# Side-chain recognition between a minibinder and Enterocin A Immunity

The target is Enterocin A Immunity, from Lactobacillales.

Target sequence: MTEEIETIKKHIHQLYNSLMKKENKNSALLDICDVLLRCYQIVDQEKYPERLINRLVNYIYVLGHDNHIGFYDDDAVSLRYLANVGKRAGINGVYRANITDKSQFYGLFDDIPKH

Starting minibinder, 77 residues: QVNAYENWYDTIKYIYEELPEDASLDILKMASDQSKFYFSLFLRLGEPYKNEKVYIDKKKEIQDILKSLEEKIKAKQ

Predicted complex (target, then binder):
Amino acid sequence: MTEEIETIKKHIHQLYNSLMKKENKNSALLDICDVLLRCYQIVDQEKYPERLINRLVNYIYVLGHDNHIGFYDDDAVSLRYLANVGKRAGINGVYRANITDKSQFYGLFDDIPKH
Amino acid sequence: QVNAYENWYDTIKYIYEELPEDASLDILKMASDQSKFYFSLFLRLGEPYKNEKVYIDKKKEIQDILKSLEEKIKAKQ
């Protein structure tokens, strides 16, 4: 596991913990938490981790925007770090069918948490 | 607070700056198509900031990039 992967996991973990501390989380925020946890679990096994992180960041930004979820302080720092990793996917980054489709982070036989 | 529209600008700029000088027609078309998709997100999520200088300047730069990609595509056809 590279130092970059450890740093990616640290920022995913920081976001996850920060968001999980919030009270009265709506379904969009819970979906973001689920996707953060899933990405934390699989990023060290990814052939192209920057592509996964690109999809993660796109998911968070669009779903967050559509549901009025803002990111501040340490959350903003972590999200910006992840965004800089994800931009390196370049032309290979976008999951074009539906950017907020939660299933893009799960395998065919995985259980996808529902909220 | 992060402004999500800036992420799409950064990504479009990265795609453009990483293009090889001799990029194939297929690569240029992929870069143009992906940049147009990211631009649609930039416009959608950037709407509240449309009158800010930072937004306006970045929008102009993206438009110039897209025009440059179209010119490169035409040159290879």

Every structure and effect described here is a computed prediction, and none rests on a binding measurement.

## The second helix and the binder's N-terminus

The first candidate carries Q34F and is a poorer predicted binder than the starting design, which serves as the reference. Gln34, in the binder's second helix, lies against target Ile91 and donates a hydrogen bond to its backbone. Phenylalanine cannot make that bond and is bulkier, either of which may matter. The mutant complex cannot be modelled reliably, so its contacts are unknown.

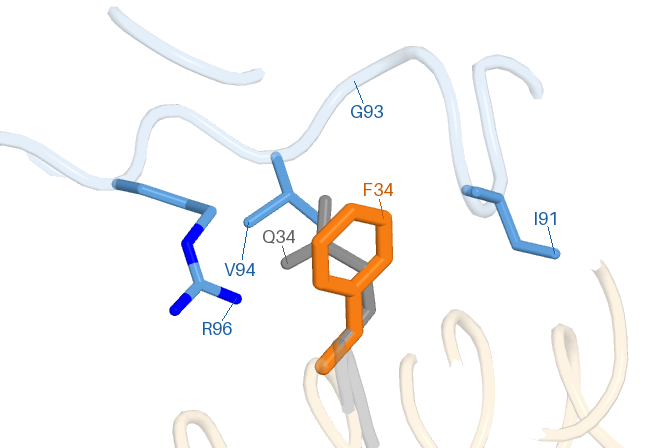
Q34F near target Ile91, Gly93, Val94 and Arg96, with the old side chain gray, the new one orange and the target's residues blue. Here and below, any dashes link polar atoms that lie close in one sampled model; the text goes by what most predictions agree on, which may be fewer bonds.

With Q34R, predicted affinity is essentially unchanged. Arginine keeps both the contact with target Ile91 and the hydrogen bond to its backbone, and also reaches target Tyr95. A long, flexible donor can apparently stand in for glutamine along this target loop, though the added contact brings no clear benefit. The reference keeps Gln34.

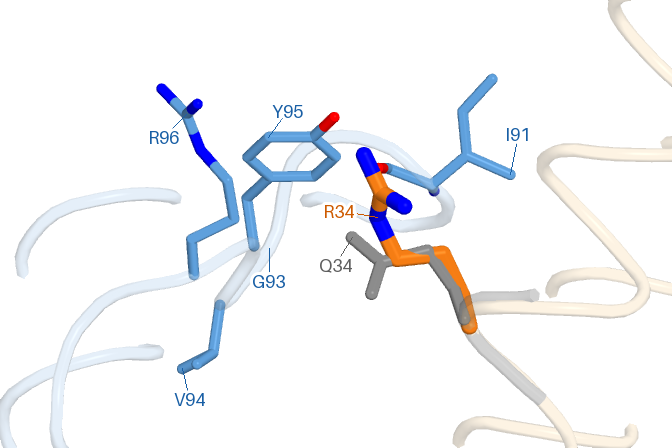
Q34R beside target Ile91, Gly93, Val94, Tyr95 and Arg96.

Pairing Q1F with L41W is predicted to be harmful. In the reference, Gln1 at the binder's N-terminus rests against target Tyr72, and Leu41 in the second helix meets target Ile99. Both replacements add aromatic bulk, but no dependable arrangement of the complex emerges, and the loss cannot be assigned to either one.

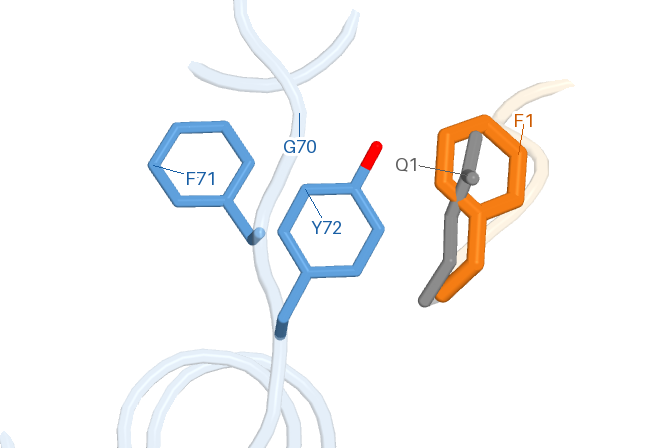
Q1F near target Gly70, Phe71 and Tyr72.

Q34W gives a poorer predicted binder. The placement of the binder again becomes uncertain, leaving no trustworthy counterpart to the bond between Gln34 and the target's Ile91 backbone. Tryptophan has a hydrogen-bond donor, but holds it in a large, rigid ring. Taken with phenylalanine, this suggests that aromatic shapes suit the position badly.

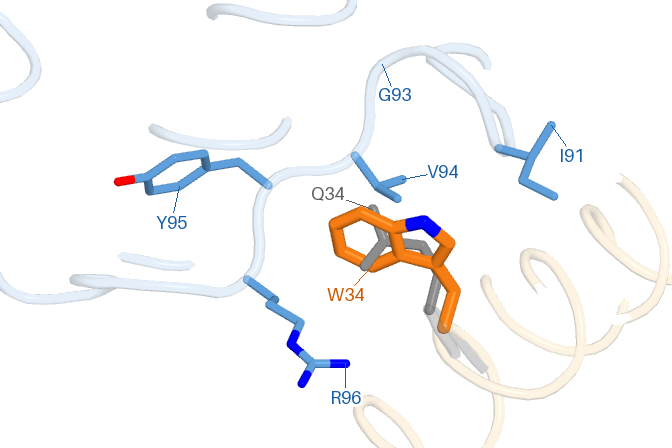
Q34W near target Ile91, Gly93, Val94, Tyr95 and Arg96.

The combination of V2E and Q34R is predicted to be harmless, without being helpful. Val2, in the binder's opening loop, touches target Tyr61 and Ala76 and forms a backbone-to-backbone hydrogen bond with target Phe71. Glu2 keeps only the Tyr61 contact, while Arg34 behaves as before. Since Q34R alone is neutral, the contacts lost at position 2 seem to count for little. The starting design remains the reference.

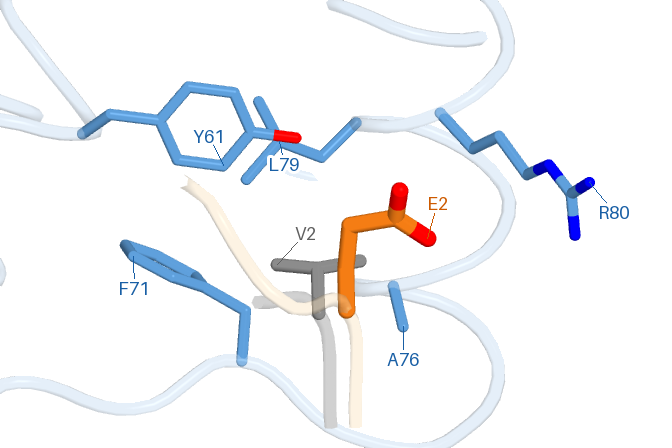
V2E beside target Tyr61, Phe71, Ala76, Leu79 and Arg80.

## The first helix and its surroundings

Predicted affinity increases with N7Y. Asn7, in the binder's first helix, touches only target Tyr61. Tyrosine keeps that contact, extends to target Val57, Ala83, Gly86 and Lys87, and forms a hydrogen bond with target Asn54. Its ring probably fills space between target helices that asparagine leaves empty, while its hydroxyl finds a polar partner. Although binder Leu45 loses touch with target Val62, this candidate becomes the reference.

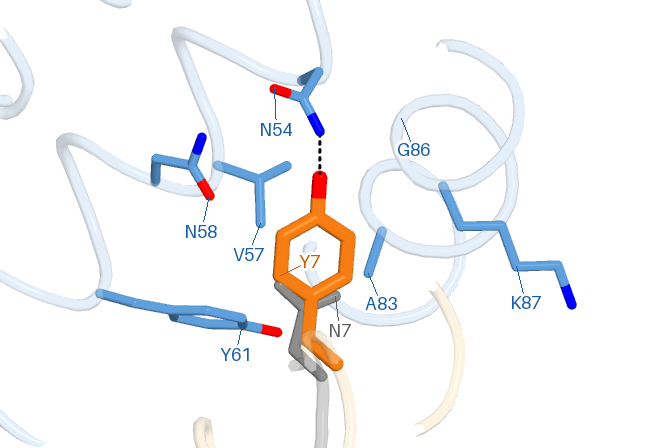
N7Y among target Asn54, Val57, Asn58, Tyr61, Ala83, Gly86 and Lys87.

T11S has a large positive predicted effect. One helical turn beyond Tyr7, binder Thr11 lies against target Lys87, which the smaller serine only grazes. Elsewhere, binder Tyr14 gains target Gly90, and binder Leu45 leaves target Tyr61. Binder Gln34 trades its side-on contact with target Ile91 for one with Gly93, and bonds to the target's Val94 backbone.

The local contact does not explain the gain. Removing threonine's methyl group may let the binder settle differently against the target. Ser11 joins Tyr7 in the reference.

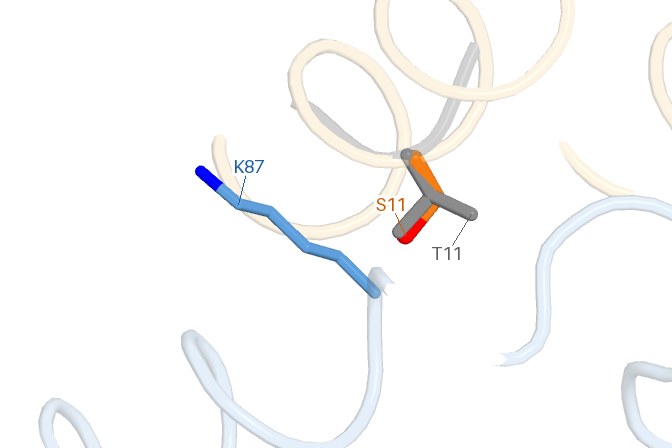
T11S next to target Lys87.

On this background, Q34N is predicted to be harmful. Gln34 touches target Gly93 and bonds to the Val94 backbone. The shorter asparagine instead touches target Val94 and bonds to Arg96 and the Ile91 backbone. Binder Asp10 also gains target Lys87, and binder Glu18 touches Ile91 and bonds to its backbone. These additions do not account for a loss, although glutamine's reach may give better geometry.

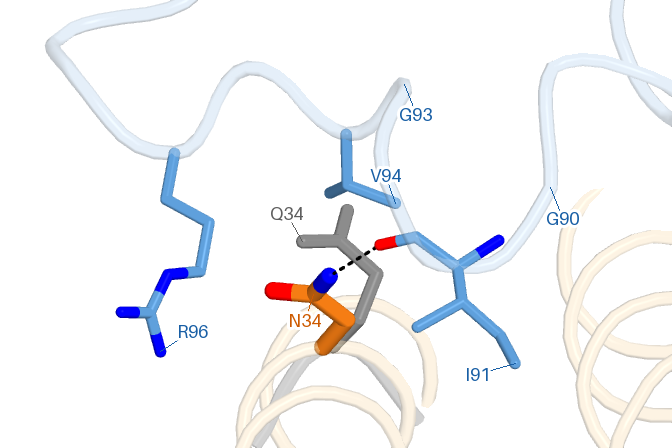
Q34N beside target Gly90, Ile91, Gly93, Val94 and Arg96.

The reversion Y7N lowers predicted affinity sharply. Asparagine retains target Tyr61 but gives up the hydrogen bond to Asn54 and the contacts with Val57, Ala83, Gly86 and Lys87. Ser11 evidently cannot make up for the missing ring, and the reference keeps Tyr7.

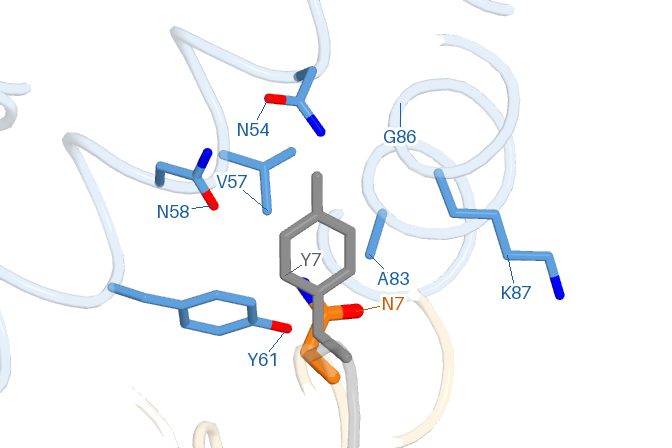
Y7N among target Asn54, Val57, Asn58, Tyr61, Ala83, Gly86 and Lys87.

A candidate with both A4P and Y7N is a much poorer predicted binder. At position 4, near the start of the binder's first helix, proline touches target Tyr61 just as alanine does. Asn7 is again left with only Tyr61, which binder Leu45 also regains. Y7N alone causes a large loss, so this result says little about proline except that it offers no rescue.

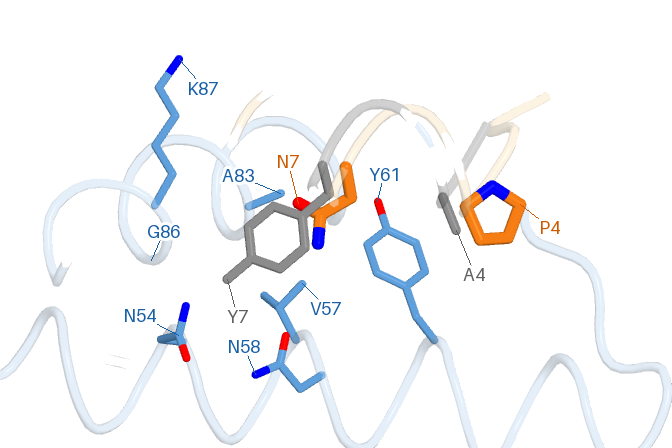
Y7N and A4P with target Asn54, Val57, Asn58, Tyr61, Ala83, Gly86 and Lys87.

## Contacts across both binder helices

For S11P together with L45K, the predicted effect is strongly negative. In the reference, Ser11 grazes target Lys87 and Leu45 rests against target His65; the mutant yields no credible model of the complex. Proline within the first helix could disrupt its backbone hydrogen bonds, and lysine puts a charge at a nonpolar contact on the second. Either could be responsible.

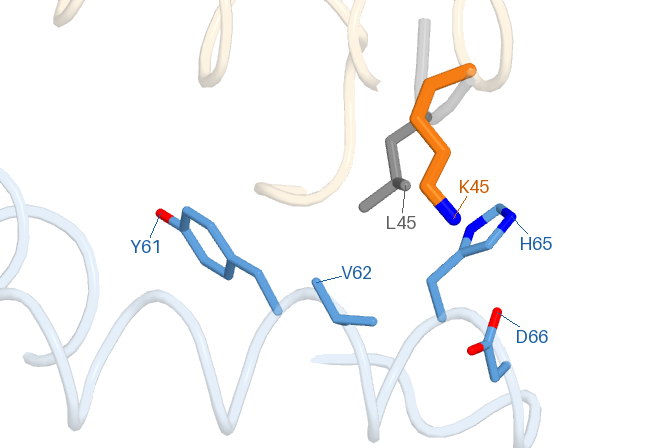
L45K near target Tyr61, Val62, His65 and Asp66.

Predicted affinity decreases when Y38M is combined with R44I. Both mutations remove polar links from the binder's second helix. Tyr38 forms a hydrogen bond with target Asn54, whereas methionine lies against target Tyr95. Arg44 forms a salt bridge with target Asp66, whereas isoleucine merely brushes target His65.

Binder Gln34 gains a bond to the target's Ile91 backbone but leaves Gly93, and binder Leu41 loses target Ile99. The missing polar links are a plausible cause, though their separate worth is unknown.

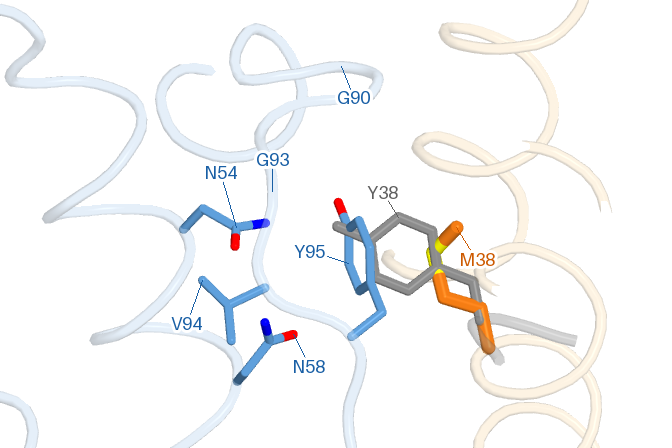
Y38M beside target Asn54, Asn58, Gly90, Gly93, Val94 and Tyr95.

A4P paired with W8Y makes a better predicted binder. Pro4 preserves alanine's contact with target Tyr61. Binder Trp8 bonds to target Asn58 and touches Tyr61 and Val62, while the smaller Tyr8 keeps the bond and lies against Asn58 itself. Binder Tyr7 gains a hydrogen bond to the target's Gly86 backbone. Binder Gln34 and Leu45 regain target Ile91 and Tyr61, respectively, and binder Tyr14 loses target Gly90.

Proline is often well accommodated at the start of a helix, and a smaller ring at position 8 may help neighbouring Tyr7 settle. Neither mutation is tested alone, so the credit belongs to the pair, and both enter the reference.

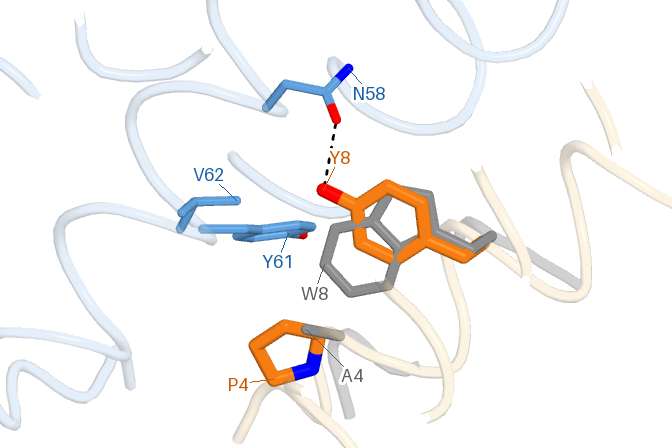
W8Y and A4P beside target Asn58, Tyr61 and Val62.

Applied to the new reference, Q34N has a negative predicted effect. Gln34 here touches target Ile91 and Tyr95 and bonds to the Val94 backbone. Asparagine touches Val94 and bonds to the Ile91 backbone instead. Binder Tyr14, Ile15 and Tyr38 gain target Gly90, Ile91 and Val94, respectively, while binder Val2 loses target Tyr61 and Tyr8 lies less closely against target Asn58. The same outcome on two backgrounds suggests that side-chain length matters at position 34.

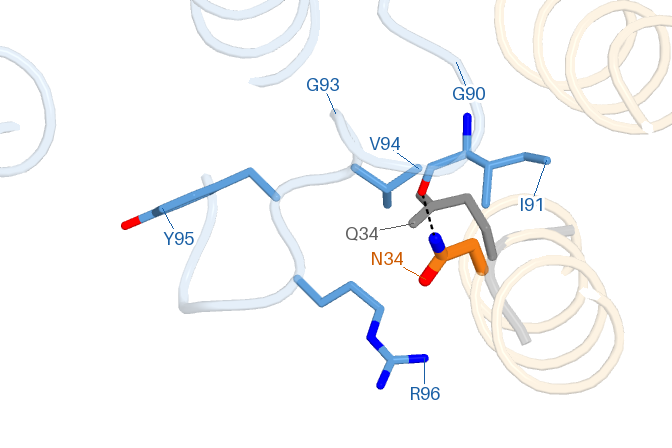
Q34N beside target Gly90, Ile91, Gly93, Val94, Tyr95 and Arg96.

## Around target Tyr61 and Tyr95

Y7R is predicted to be very harmful. Arginine preserves the hydrogen bond to target Asn54 and the contacts with Val57 and Tyr61, but loses Ala83, Gly86 and Lys87, including the Gly86 backbone bond. Binder Gln1 also loses a backbone hydrogen bond to target Arg80, and target Ile91 exchanges binder Gln34 for Ile15.

Reaching Asn54 is thus not enough. The site appears to need a broad ring spanning both target helices, and a positive charge near target Lys87 may be a further liability.

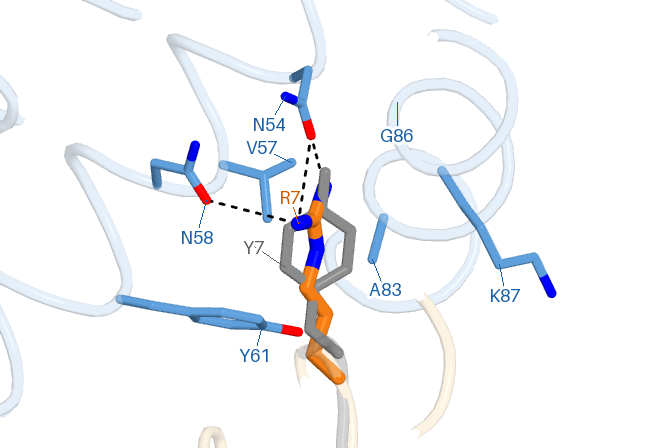
Y7R among target Asn54, Val57, Asn58, Tyr61, Ala83, Gly86 and Lys87.

With Y7N and L41R together, predicted affinity decreases steeply. Asn7 loses tyrosine's hydrogen bonds and keeps only target Tyr61. Arg41 scarcely reaches target Ile99, the nonpolar partner of Leu41. New contacts from binder Leu45 to target Val62 and from binder Pro48 to target His65 do not compensate. Losing Tyr7 could explain the result by itself, so the cost of Arg41 remains unclear.

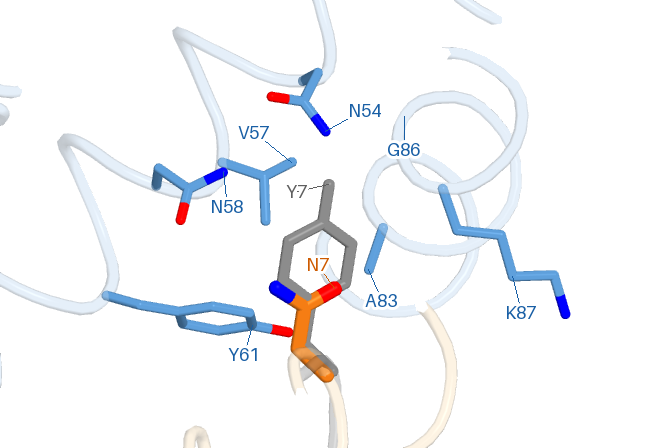
Y7N with target Asn54, Val57, Asn58, Tyr61, Ala83, Gly86 and Lys87.

D33W leaves predicted affinity about the same. Asp33, in the binder's second helix, lies against target Tyr95, and tryptophan makes only glancing contact with it. The larger ring apparently finds no useful surface to cover, and the aspartate's charge seems dispensable. The reference is unchanged.

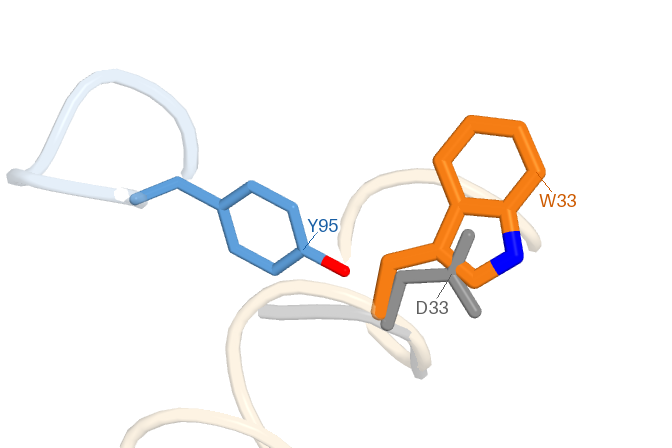
D33W next to target Tyr95.

Y7N alone, on the background containing Pro4 and Tyr8, gives a far poorer predicted binder. The bonds to target Asn54 and the Gly86 backbone disappear, and position 7 touches only Tyr61. Binder Tyr8 picks up target Tyr61 and binder Tyr14 picks up Gly90, but binder Leu45 leaves Tyr61 and binder Val2 loses its backbone bond to target Phe71. The neighbouring tyrosine at position 8 appears unable to take over the role of Tyr7.

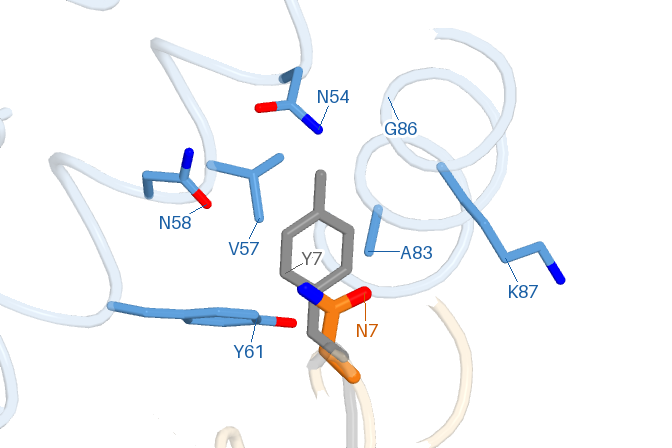
Y7N beside target Asn54, Val57, Asn58, Tyr61, Ala83, Gly86 and Lys87.

## The resulting interface

The best candidate overall carries A4P, N7Y, W8Y and T11S, all in the first helix. It is a far better predicted binder than the starting design, and its interface is modelled with confidence.

Final sequence: QVNPYEYYYDSIKYIYEELPEDASLDILKMASDQSKFYFSLFLRLGEPYKNEKVYIDKKKEIQDILKSLEEKIKAKQ

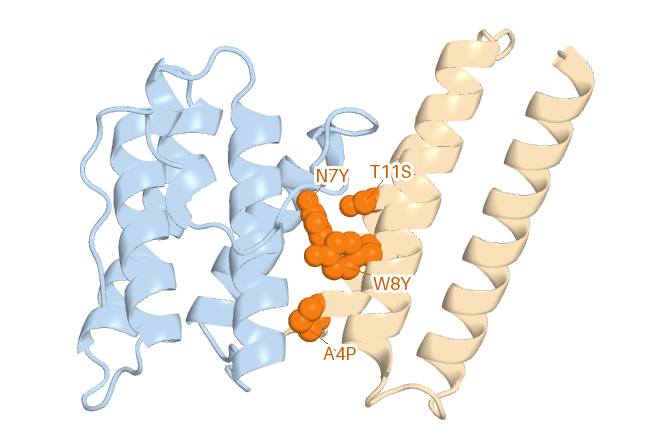
The whole final complex, with the target pale blue, the binder pale orange and the side chains that differ from the start as orange spheres.

Above all, the predictions favor tyrosine at binder position 7, where it spans target Val57, Tyr61, Ala83, Gly86 and Lys87 and bonds to Asn54 and the Gly86 backbone. Asparagine and arginine both fall well short. At position 11, facing target Lys87, serine is strongly preferred to threonine. Pro4 and Tyr8 are favored as a pair, against target Tyr61 and Asn58.

On the second helix, the predictions favor a long, flexible hydrogen-bond donor at position 34, facing the target loop from Ile91 to Tyr95. Glutamine serves, and arginine matches it on the starting background, while asparagine, phenylalanine and tryptophan are best avoided. Binder Tyr38 and Arg44 supply polar links to target Asn54 and Asp66. Binder Phe37 and Leu41 provide nonpolar cover for target Ile99, as Leu45 does for Tyr61 and His65. Keeping these is the cautious choice, since Phe37 is untested and the others are changed only in paired mutations, all predicted to be harmful.

Positions 2 and 33 appear more tolerant. The predictions give no support to proline in the middle of the first helix, or to bulk for its own sake: an aromatic ring is favored where its shape and polar group both match the target surface.